Design review of a minibinder against a bacterial amidohydrolase-related protein

The binder covers a surface of loops and helical segments on a bacterial amidohydrolase-related domain-containing protein, where aromatic and aliphatic side chains lie among histidines and charged groups. The target shown may be one domain of that protein, and the binder has 63 residues and four helices. Every structure and binding effect described here is computed, and none is measured.

Target sequence: MPYASGRVIHDADAHIMELPGFLADHLEAKYRGRVGDDVLFPRREGFHSHLKDARSGAAFDESQIMLAKNWAALGSSTRHDRPRSIDLLGFASQLMFTTALLNYSSVLEGGPDADLTYAVARAHTRHMVEFCSVDRRLLPTAYVPLVDFERTAKAAREAIELGAKALMIPSRCPDNHSPSHIGFDPLWAIAQEAGLPIVFHVGGGGKLLEDAYFNNGLPPVPDFHGGDDNFKSIDYMAIAYPVMKALTALVVDRVLDRFPRLKFGVIEQGASWVPGWMRNMDSAHNAFYKNEERLQKMSLRPSEFVKRQVRVTPYPHEDAGWIIANAGDEVCLFSSDYPHVEGGRHPIKRFEASMEANNISEQQKQRFYCDNFVDLMGAGLA

Starting binder: MPFGFLDDLYEYMGEMGYEELFRELFDGEDDDPASIIAALLDPSSPFYKVFQEFREFMRELRR

Folding the sequences together gives this model.
Amino acid sequence: MPYASGRVIHDADAHIMELPGFLADHLEAKYRGRVGDDVLFPRREGFHSHLKDARSGAAFDESQIMLAKNWAALGSSTRHDRPRSIDLLGFASQLMFTTALLNYSSVLEGGPDADLTYAVARAHTRHMVEFCSVDRRLLPTAYVPLVDFERTAKAAREAIELGAKALMIPSRCPDNHSPSHIGFDPLWAIAQEAGLPIVFHVGGGGKLLEDAYFNNGLPPVPDFHGGDDNFKSIDYMAIAYPVMKALTALVVDRVLDRFPRLKFGVIEQGASWVPGWMRNMDSAHNAFYKNEERLQKMSLRPSEFVKRQVRVTPYPHEDAGWIIANAGDEVCLFSSDYPHVEGGRHPIKRFEASMEANNISEQQKQRFYCDNFVDLMGAGLA
Amino acid sequence: MPFGFLDDLYEYMGEMGYEELFRELFDGEDDDPASIIAALLDPSSPFYKVFQEFREFMRELRR
């Protein structure tokens, strides 16, 4: 019996666990020396055995489908094993993301070499499409940088031609302009015409907090995560800040209004912030309406644009039932984060517990597990 | 990845031969991140010593 049984469940967040050499195999020859495995796999000195353990599915204990994680998980690195993995998981589809490039994309976005950035994005798209090509249920995302307006549009068109089912953009603000800058209108038009979503995955936000926030005169926080780079409670709170700012700009500057069929996904950045954010945008719309022509031109209130065009994955440990009740039935998506460890073994059990505690109906669950993902993906799911 | 250290801990425990102890930690009914963190930080649990070793390993690796 598959892990997900008894209903149709789409998985909005799943990953490849890349092996050394994956990017170089798709990268143009002139760039192959520019991005090494030391950048993409910074912990490899301590974890070399996991890179040797990417194995044939024939040796995998299938009873461990939800327990085996990262490179030990079935089909995490070996594409020919992934169809059996999704059979055992029981999801109707998985939206597929990189692991190795999530944080590195922020380095590229702020880096000095736009040619390298777009070459890496193209190589990433080729790899994602190749890995996912073995099964129609695997939906590849393509990293599309926001460094240069013309190259962004070209990268988006190329990604779609190669077979991408969603375009992943950074939530990090471009260095010199808003993500809502009209120079990106071709990007939105290309995605909308193709019927494909724009997605923001956690890791694309860049630096979450200024260094000064950690100089408070209090005793140092004990080393929880190791070393000087100790991810803490304040960092956890800051995860959604970049995407909240990016989406606020896209709503206020009328990108969602001008591109009404374009859908946006927010992946693995929590969802507890969404109900309050929707209310605050409506409050700002009311307060500044008479002063701002852009607000006067809106065809809907900000919260109504979110319900129409924005889909968000709650963490399994969040109060997803509360979020659904307060943001609307249109907004939340199921995700597993397979095969990352922090997705856990029992994401469905945890979502069900919260939804039952908040009296979420069977119709609302159908939207959470299935219909909202179908709406997000549009032509990408066809 | 708000609890991305769990991925690193998983790889560490596998590399160091603690896979069975890791499964005991994550194969229980309390598999949410807060419950796992509580078990890792409890000096009386079998996981505490391994977690302190992991924290020191990661500090050395990031130097």

The starting binder serves as the current lead until a step improves on it, and only improvements are carried forward. Changes always refer to the binder.

The first step is M1Y/P33N. The binder's N-terminal Met1 rests against target Val202, Glu268 and His340, while Pro33 in helix 3 grazes target His317. In the prediction, M1Y/P33N appears to have little effect on binding. Tyr1 keeps target Val202, reaches Phe231 and Ile239, and hydrogen-bonds through its backbone to Glu268 and Glu342. Asn33 stays peripheral. There seems to be room for a ring at the terminus, with no clear reward.

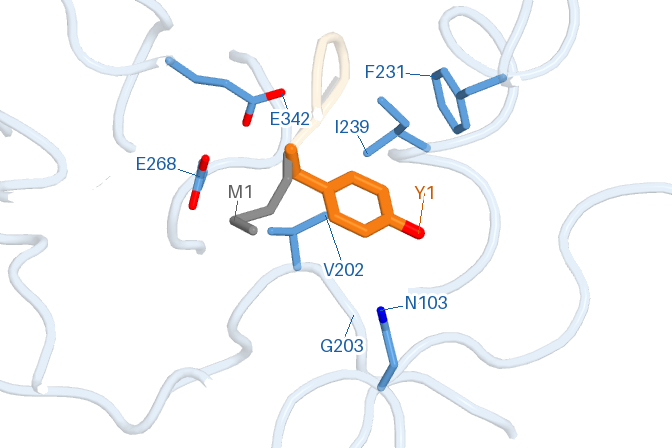
M1Y, with the old side chain gray, the new one orange, and target residues including Val202, Phe231 and Ile239 blue. In every panel, a dashed line is a polar contact in that particular model; the description keeps to bonds found in a majority of the models.

F3V/F26L shrinks two aromatic residues. Phe3, in the N-terminal loop, lies against target Tyr236, His317 and Glu342, and Phe26 in helix 2 covers target Val341. The binder with F3V/F26L is predicted to underperform the current lead. It cannot be placed reliably, so its contacts are unknown. Lost nonpolar packing at either site is a plausible cause.

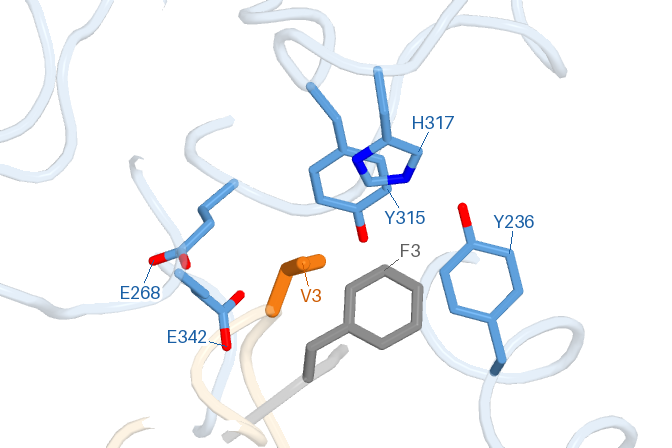
F3V laid onto the earlier pose, near target Tyr236, His317 and Glu342.

In E15K/I37M, Glu15 of helix 1 starts out hydrogen-bonded to target Ser49, and Ile37 of helix 3 sits on target Phe224. The short version of the prediction: likely no change in binding. Lys15 gives up the bond and only brushes target Gly46 and Phe47, while Met37 still meets Phe224. The Ser49 bond looks dispensable, and methionine seems an adequate hydrophobic substitute.

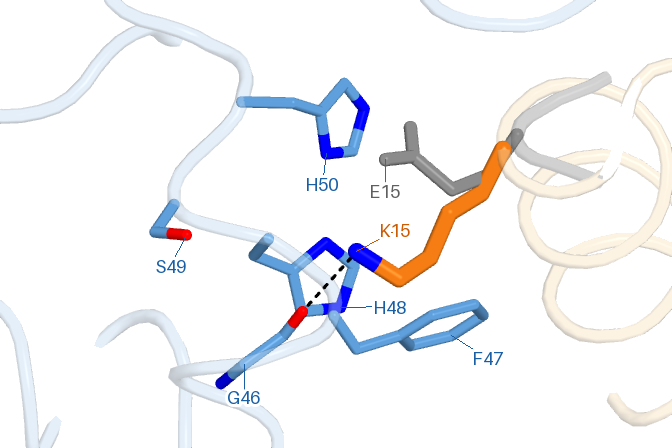
E15K beside target Gly46, Phe47 and Ser49.

L6F/E11D alters helix 1, where Leu6 touches target Val341, and Glu11 lies along target Phe47 and Trp71 while hydrogen-bonding to Asn70. As far as predicted binding goes, the pair is detrimental. No dependable pose emerges. Aspartate may be too short to make the glutamate's contacts, or phenylalanine may crowd target Val341.

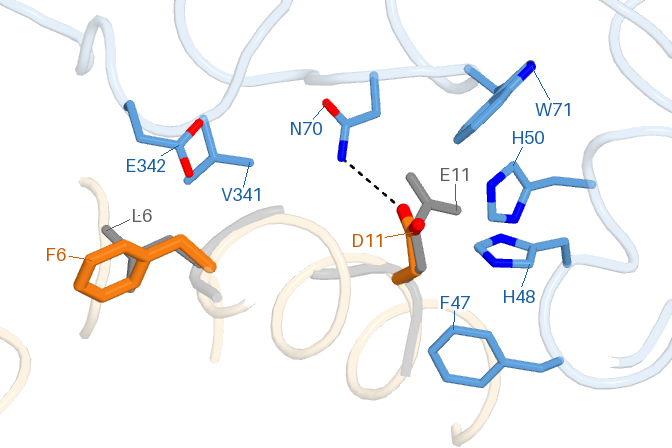
L6F/E11D with target Phe47, Asn70, Trp71 and Val341.

F3M/L61N replaces the ring beside target Tyr236 and His317, along with Leu61 of helix 4, which leans on target Arg43. F3M/L61N appears to impair modelled binding, and the binder's placement becomes uncertain. A flexible chain may be a poor stand-in for a flat ring among aromatic neighbors, though the loss of the leucine could also matter.

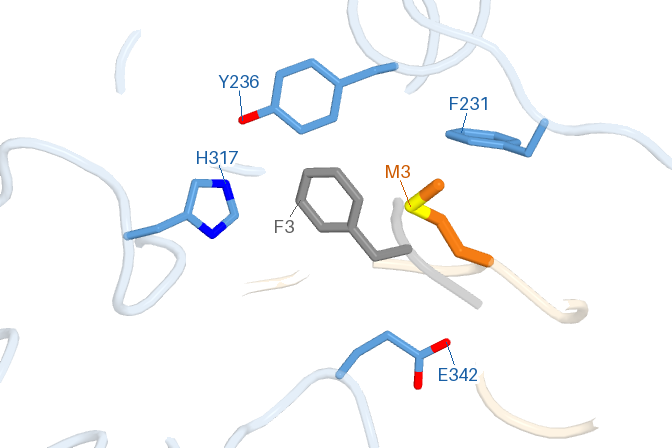
F3M among target Phe231, Tyr236, His317 and Glu342.

M1H/M58S changes Met1, next to target Val202, Glu268 and His340, and Met58 of helix 4, which skims target Arg43, Phe47, His225 and Gly226. This binder is computed to roughly match the current lead. His1 hydrogen-bonds to target Glu268 and His340, and Ser58 to the backbone of target His225. Binder Phe3 meanwhile loses its hold on target Glu342, so gains and losses may cancel.

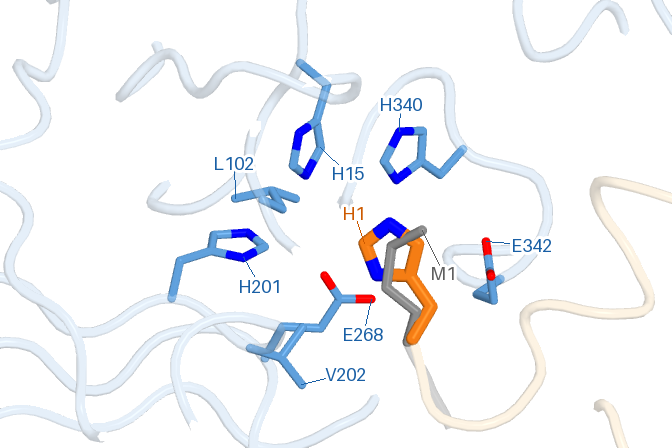
M1H with target Val202, Glu268, His340 and Glu342.

E15I/P33L puts hydrophobic side chains in place of Glu15, the partner of target Ser49, and Pro33, at the edge of target His317. The predicted verdict: likely much worse binding. There is no trustworthy pose to explain it. Lysine at 15 and asparagine at 33 are tolerated in earlier steps, so the fault may lie with what is introduced more than with what is removed.

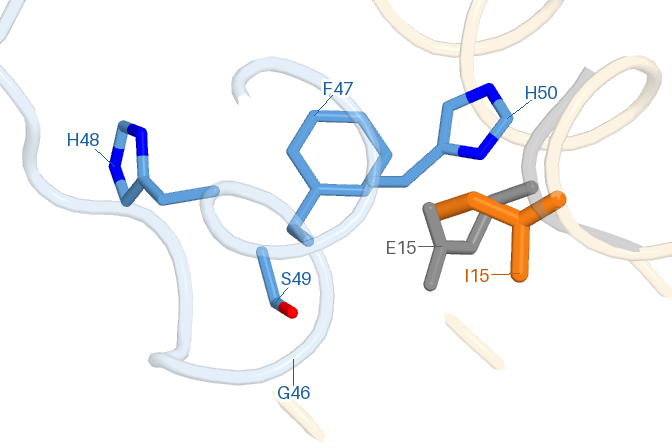
E15I beside target Phe47, Ser49 and His50.

P2F/L61Y adds two aromatic rings. Pro2 nestles among target Tyr236, Ile239 and Tyr315, and Leu61 contacts target Arg43. For binding, the pair is predicted to be detrimental, and the model settles on no clear arrangement. Phenylalanine may overfill a site that suits compact proline, but the binder's new Tyr61 could share the blame.

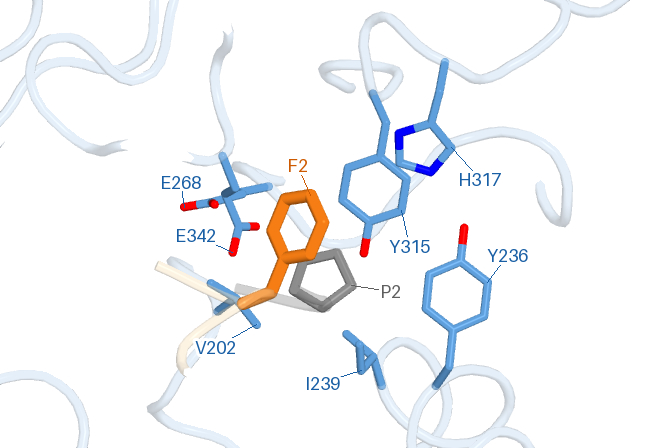
P2F laid onto the earlier pose, among target Tyr236, Ile239 and Tyr315.

P2D/Y10S changes the same proline together with Tyr10 of helix 1, which lies against target Lys69 and Val341 and hydrogen-bonds to the Lys69 backbone. P2D/Y10S appears to impair predicted binding severely. The new contacts cannot be read with confidence. A charge in a largely nonpolar site would probably be costly, as would the loss of the tyrosine's ring and reach.

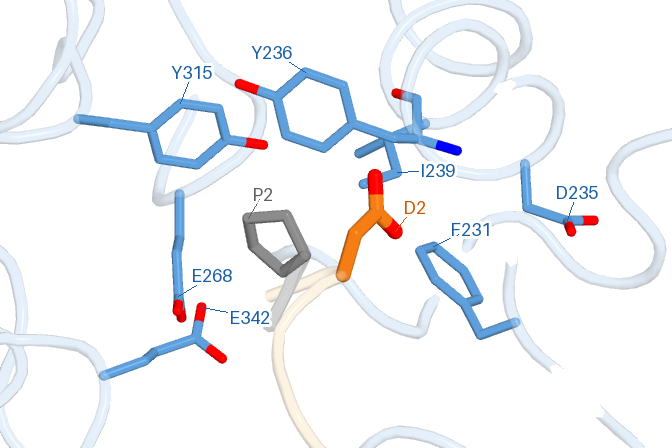
P2D laid onto the earlier pose, near target Asp235, Tyr236, Ile239 and Tyr315.

F3Y/I37R adds a hydroxyl to the ring beside target Tyr236, His317 and Glu342, and replaces the isoleucine on target Phe224. The resulting binder is expected to underperform the current lead. Tyr3 retains only a glancing contact with target Glu342, whereas Arg37 still lies on Phe224. This suggests that the hydroxyl fits poorly, although the arginine's effect is not isolated.

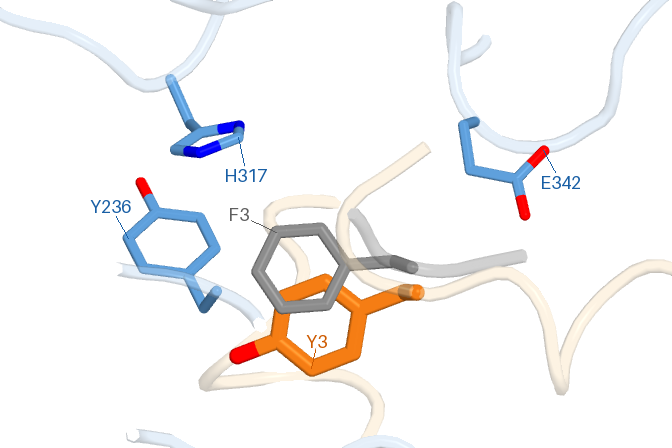
F3Y with target Tyr236, His317 and Glu342.

E11A/P33Q trims Glu11, which engages target Phe47, Asn70 and Trp71, and replaces the proline near target His317. In short, the prediction is likely worse binding. The bound geometry is unresolved. Like aspartate, alanine lacks glutamate's reach, which could explain both results at position 11, though each involves a second change.

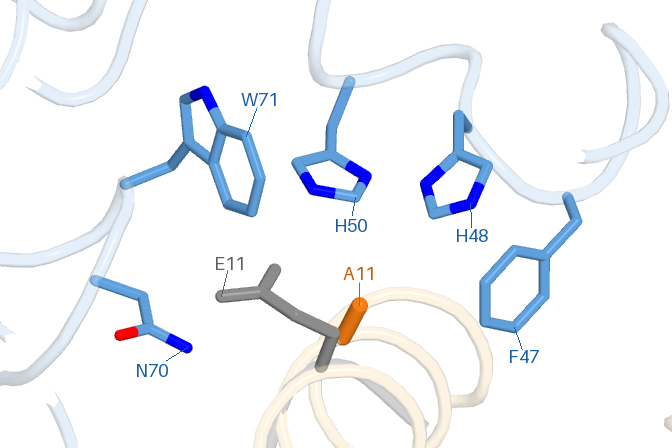
E11A facing target Phe47, Asn70 and Trp71.

D32E/F47H lengthens Asp32, a loop residue resting on target Arg350, and replaces the binder's own Phe47, which sits in helix 4 with no lasting target contact. As far as computed binding goes, D32E/F47H is beneficial, and it becomes the current lead. Glu32 lies against target His317, while His47 stays off the interface. The longer side chain may help, but an indirect effect of His47 is also possible.

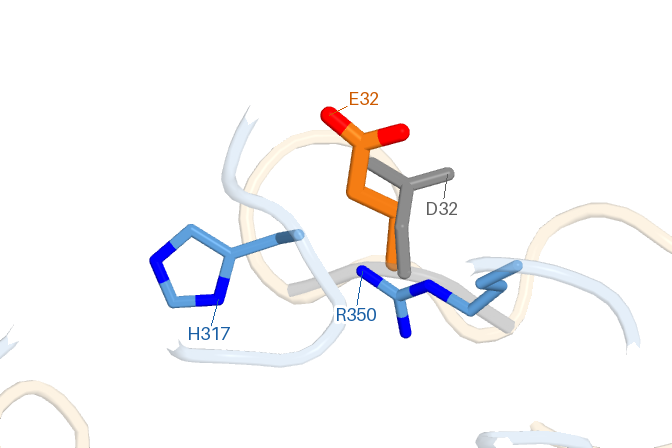
D32E with target His317 and Arg350.

M16K/D27H changes Met16 of helix 1, which has no regular target partner, and loop residue Asp27, whose backbone now hydrogen-bonds to target Arg345. M16K/D27H appears to improve modelled binding, and both changes are kept. His27 preserves that bond, and also rests on target Leu67 and hydrogen-bonds to its backbone. This added anchoring is a plausible cause, though binder Lys16, still away from the target, may contribute.

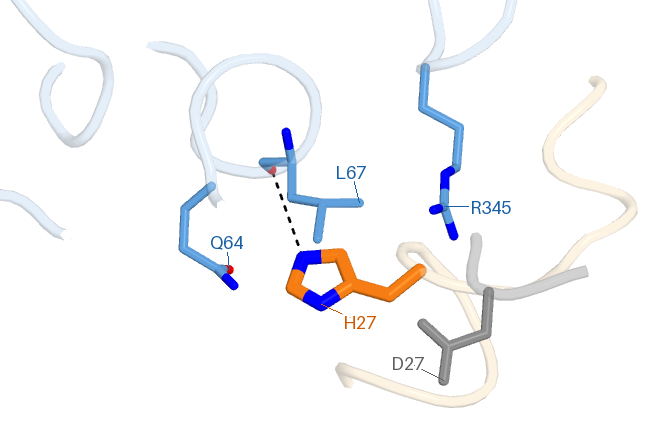
D27H with target Gln64, Leu67 and Arg345.

Y10F/M58N removes the hydroxyl from Tyr10, which bonds to the backbone of target Lys69, and replaces Met58, in light contact with target Arg43, His225 and Gly226. This binder is predicted to fall far short of the current lead. Phe10 still touches target Lys69 and Val341, but the hydrogen bond is gone. Asn58 bonds to target Arg43 and His225, and binder Phe57 loses target Phe47. Since a polar serine at 58 is tolerated earlier, the missing hydroxyl is the likelier cause, though unproven.

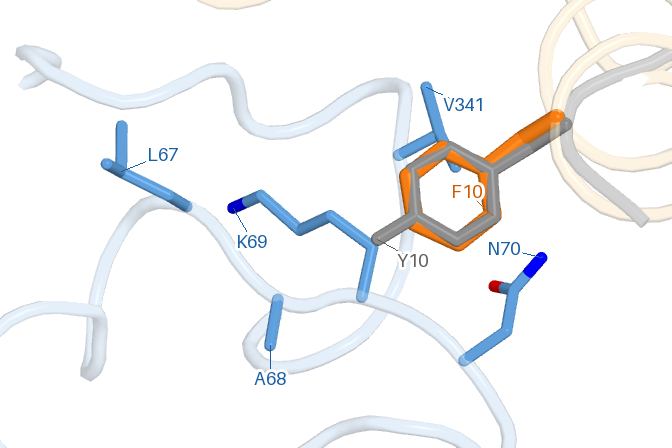
Y10F beside target Lys69, Asn70 and Val341.

F22L/A39K/E56K alters helices 2, 3 and 4, at positions with no consistent target contact. The short version from the model: likely better binding, and this design becomes the current lead. The new side chains also stay clear of the target. Elsewhere, binder Asp8 gains contact with target Phe47, Glu15 with target His50, and Asp31 with target Gly344. Direct contacts do not explain the gain, which may come from shifted helix packing or overall charge.

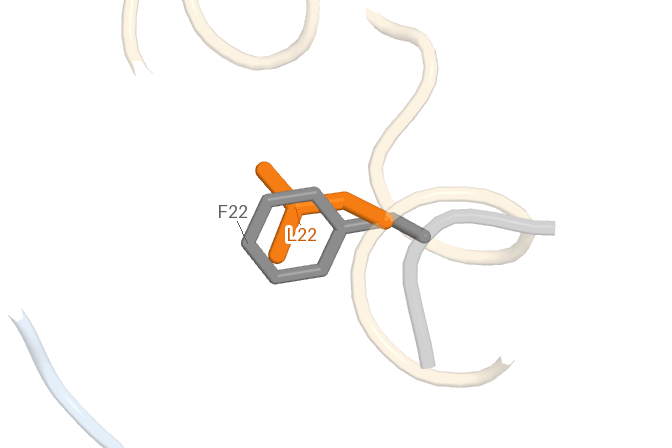
F22L, with no target residue close enough to be drawn.

D30S/L41R changes Asp30, a loop residue without a stable target contact, and Leu41 of helix 3, which now just grazes target Phe224. For predicted binding, the pair is strongly detrimental. Ser30 stays off the interface and Arg41 presses on Phe224, while binder Phe3 loses target Tyr236 and His317, and binder Asp7 loses its backbone bond to target Asn70. The arginine may nudge the binder out of position, or the serine may loosen its loop.

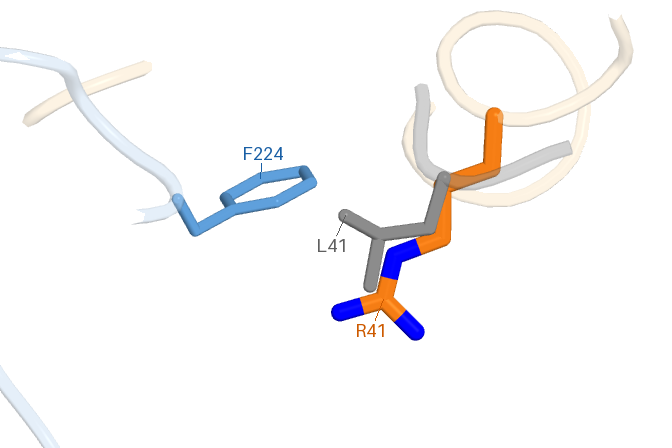
L41R beside target Phe224.

The best design overall carries M16K/F22L/D27H/D32E/A39K/F47H/E56K. It is predicted to bind far better than the starting binder, and its interface is modelled with confidence.

Final binder: MPFGFLDDLYEYMGEKGYEELLRELFHGEDDEPASIIAKLLDPSSPHYKVFQEFRKFMRELRR

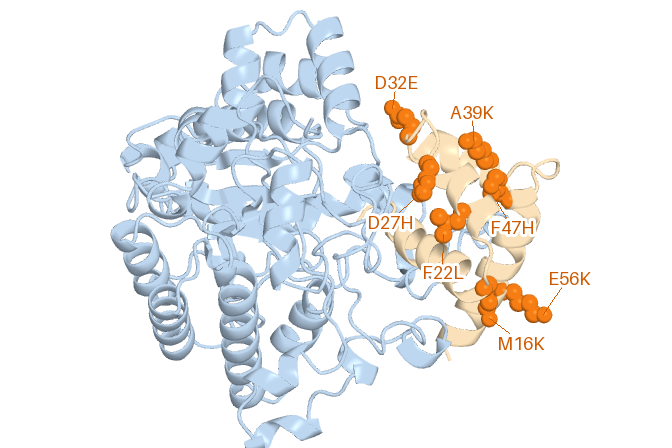
The whole final complex, with the target pale blue, the binder pale orange, and side chains that differ from the start as orange spheres.

The predictions favor a compact Pro2 among target Tyr236, Ile239 and Tyr315, and an unsubstituted Phe3 ring against target Tyr236 and His317. In helix 1 they favor Tyr10, with its hydroxyl on the backbone of target Lys69, and a full-length Glu11 reaching target Phe47, Asn70 and Trp71. In the binder's central loop, the preferred design places His27 against target Leu67, and acidic Asp31 and Glu32 by target Arg350. Hydrophobic binder residues complete the interface, with Phe26 on target Val341, Ile37 and Phe51 on target Phe224, and Leu61 on target Arg43. Position 1 accepts methionine, tyrosine or histidine, and changes away from the interface can improve predicted binding.

The predictions disfavor designs with bulk or charge at position 2, a replacement for Phe3 or Tyr10, a shorter side chain at 11, hydrophobic replacements at 15 and 33 together, or arginine at 37 or 41 facing target Phe224. Because every step combines changes, each preference for a single position remains an inference.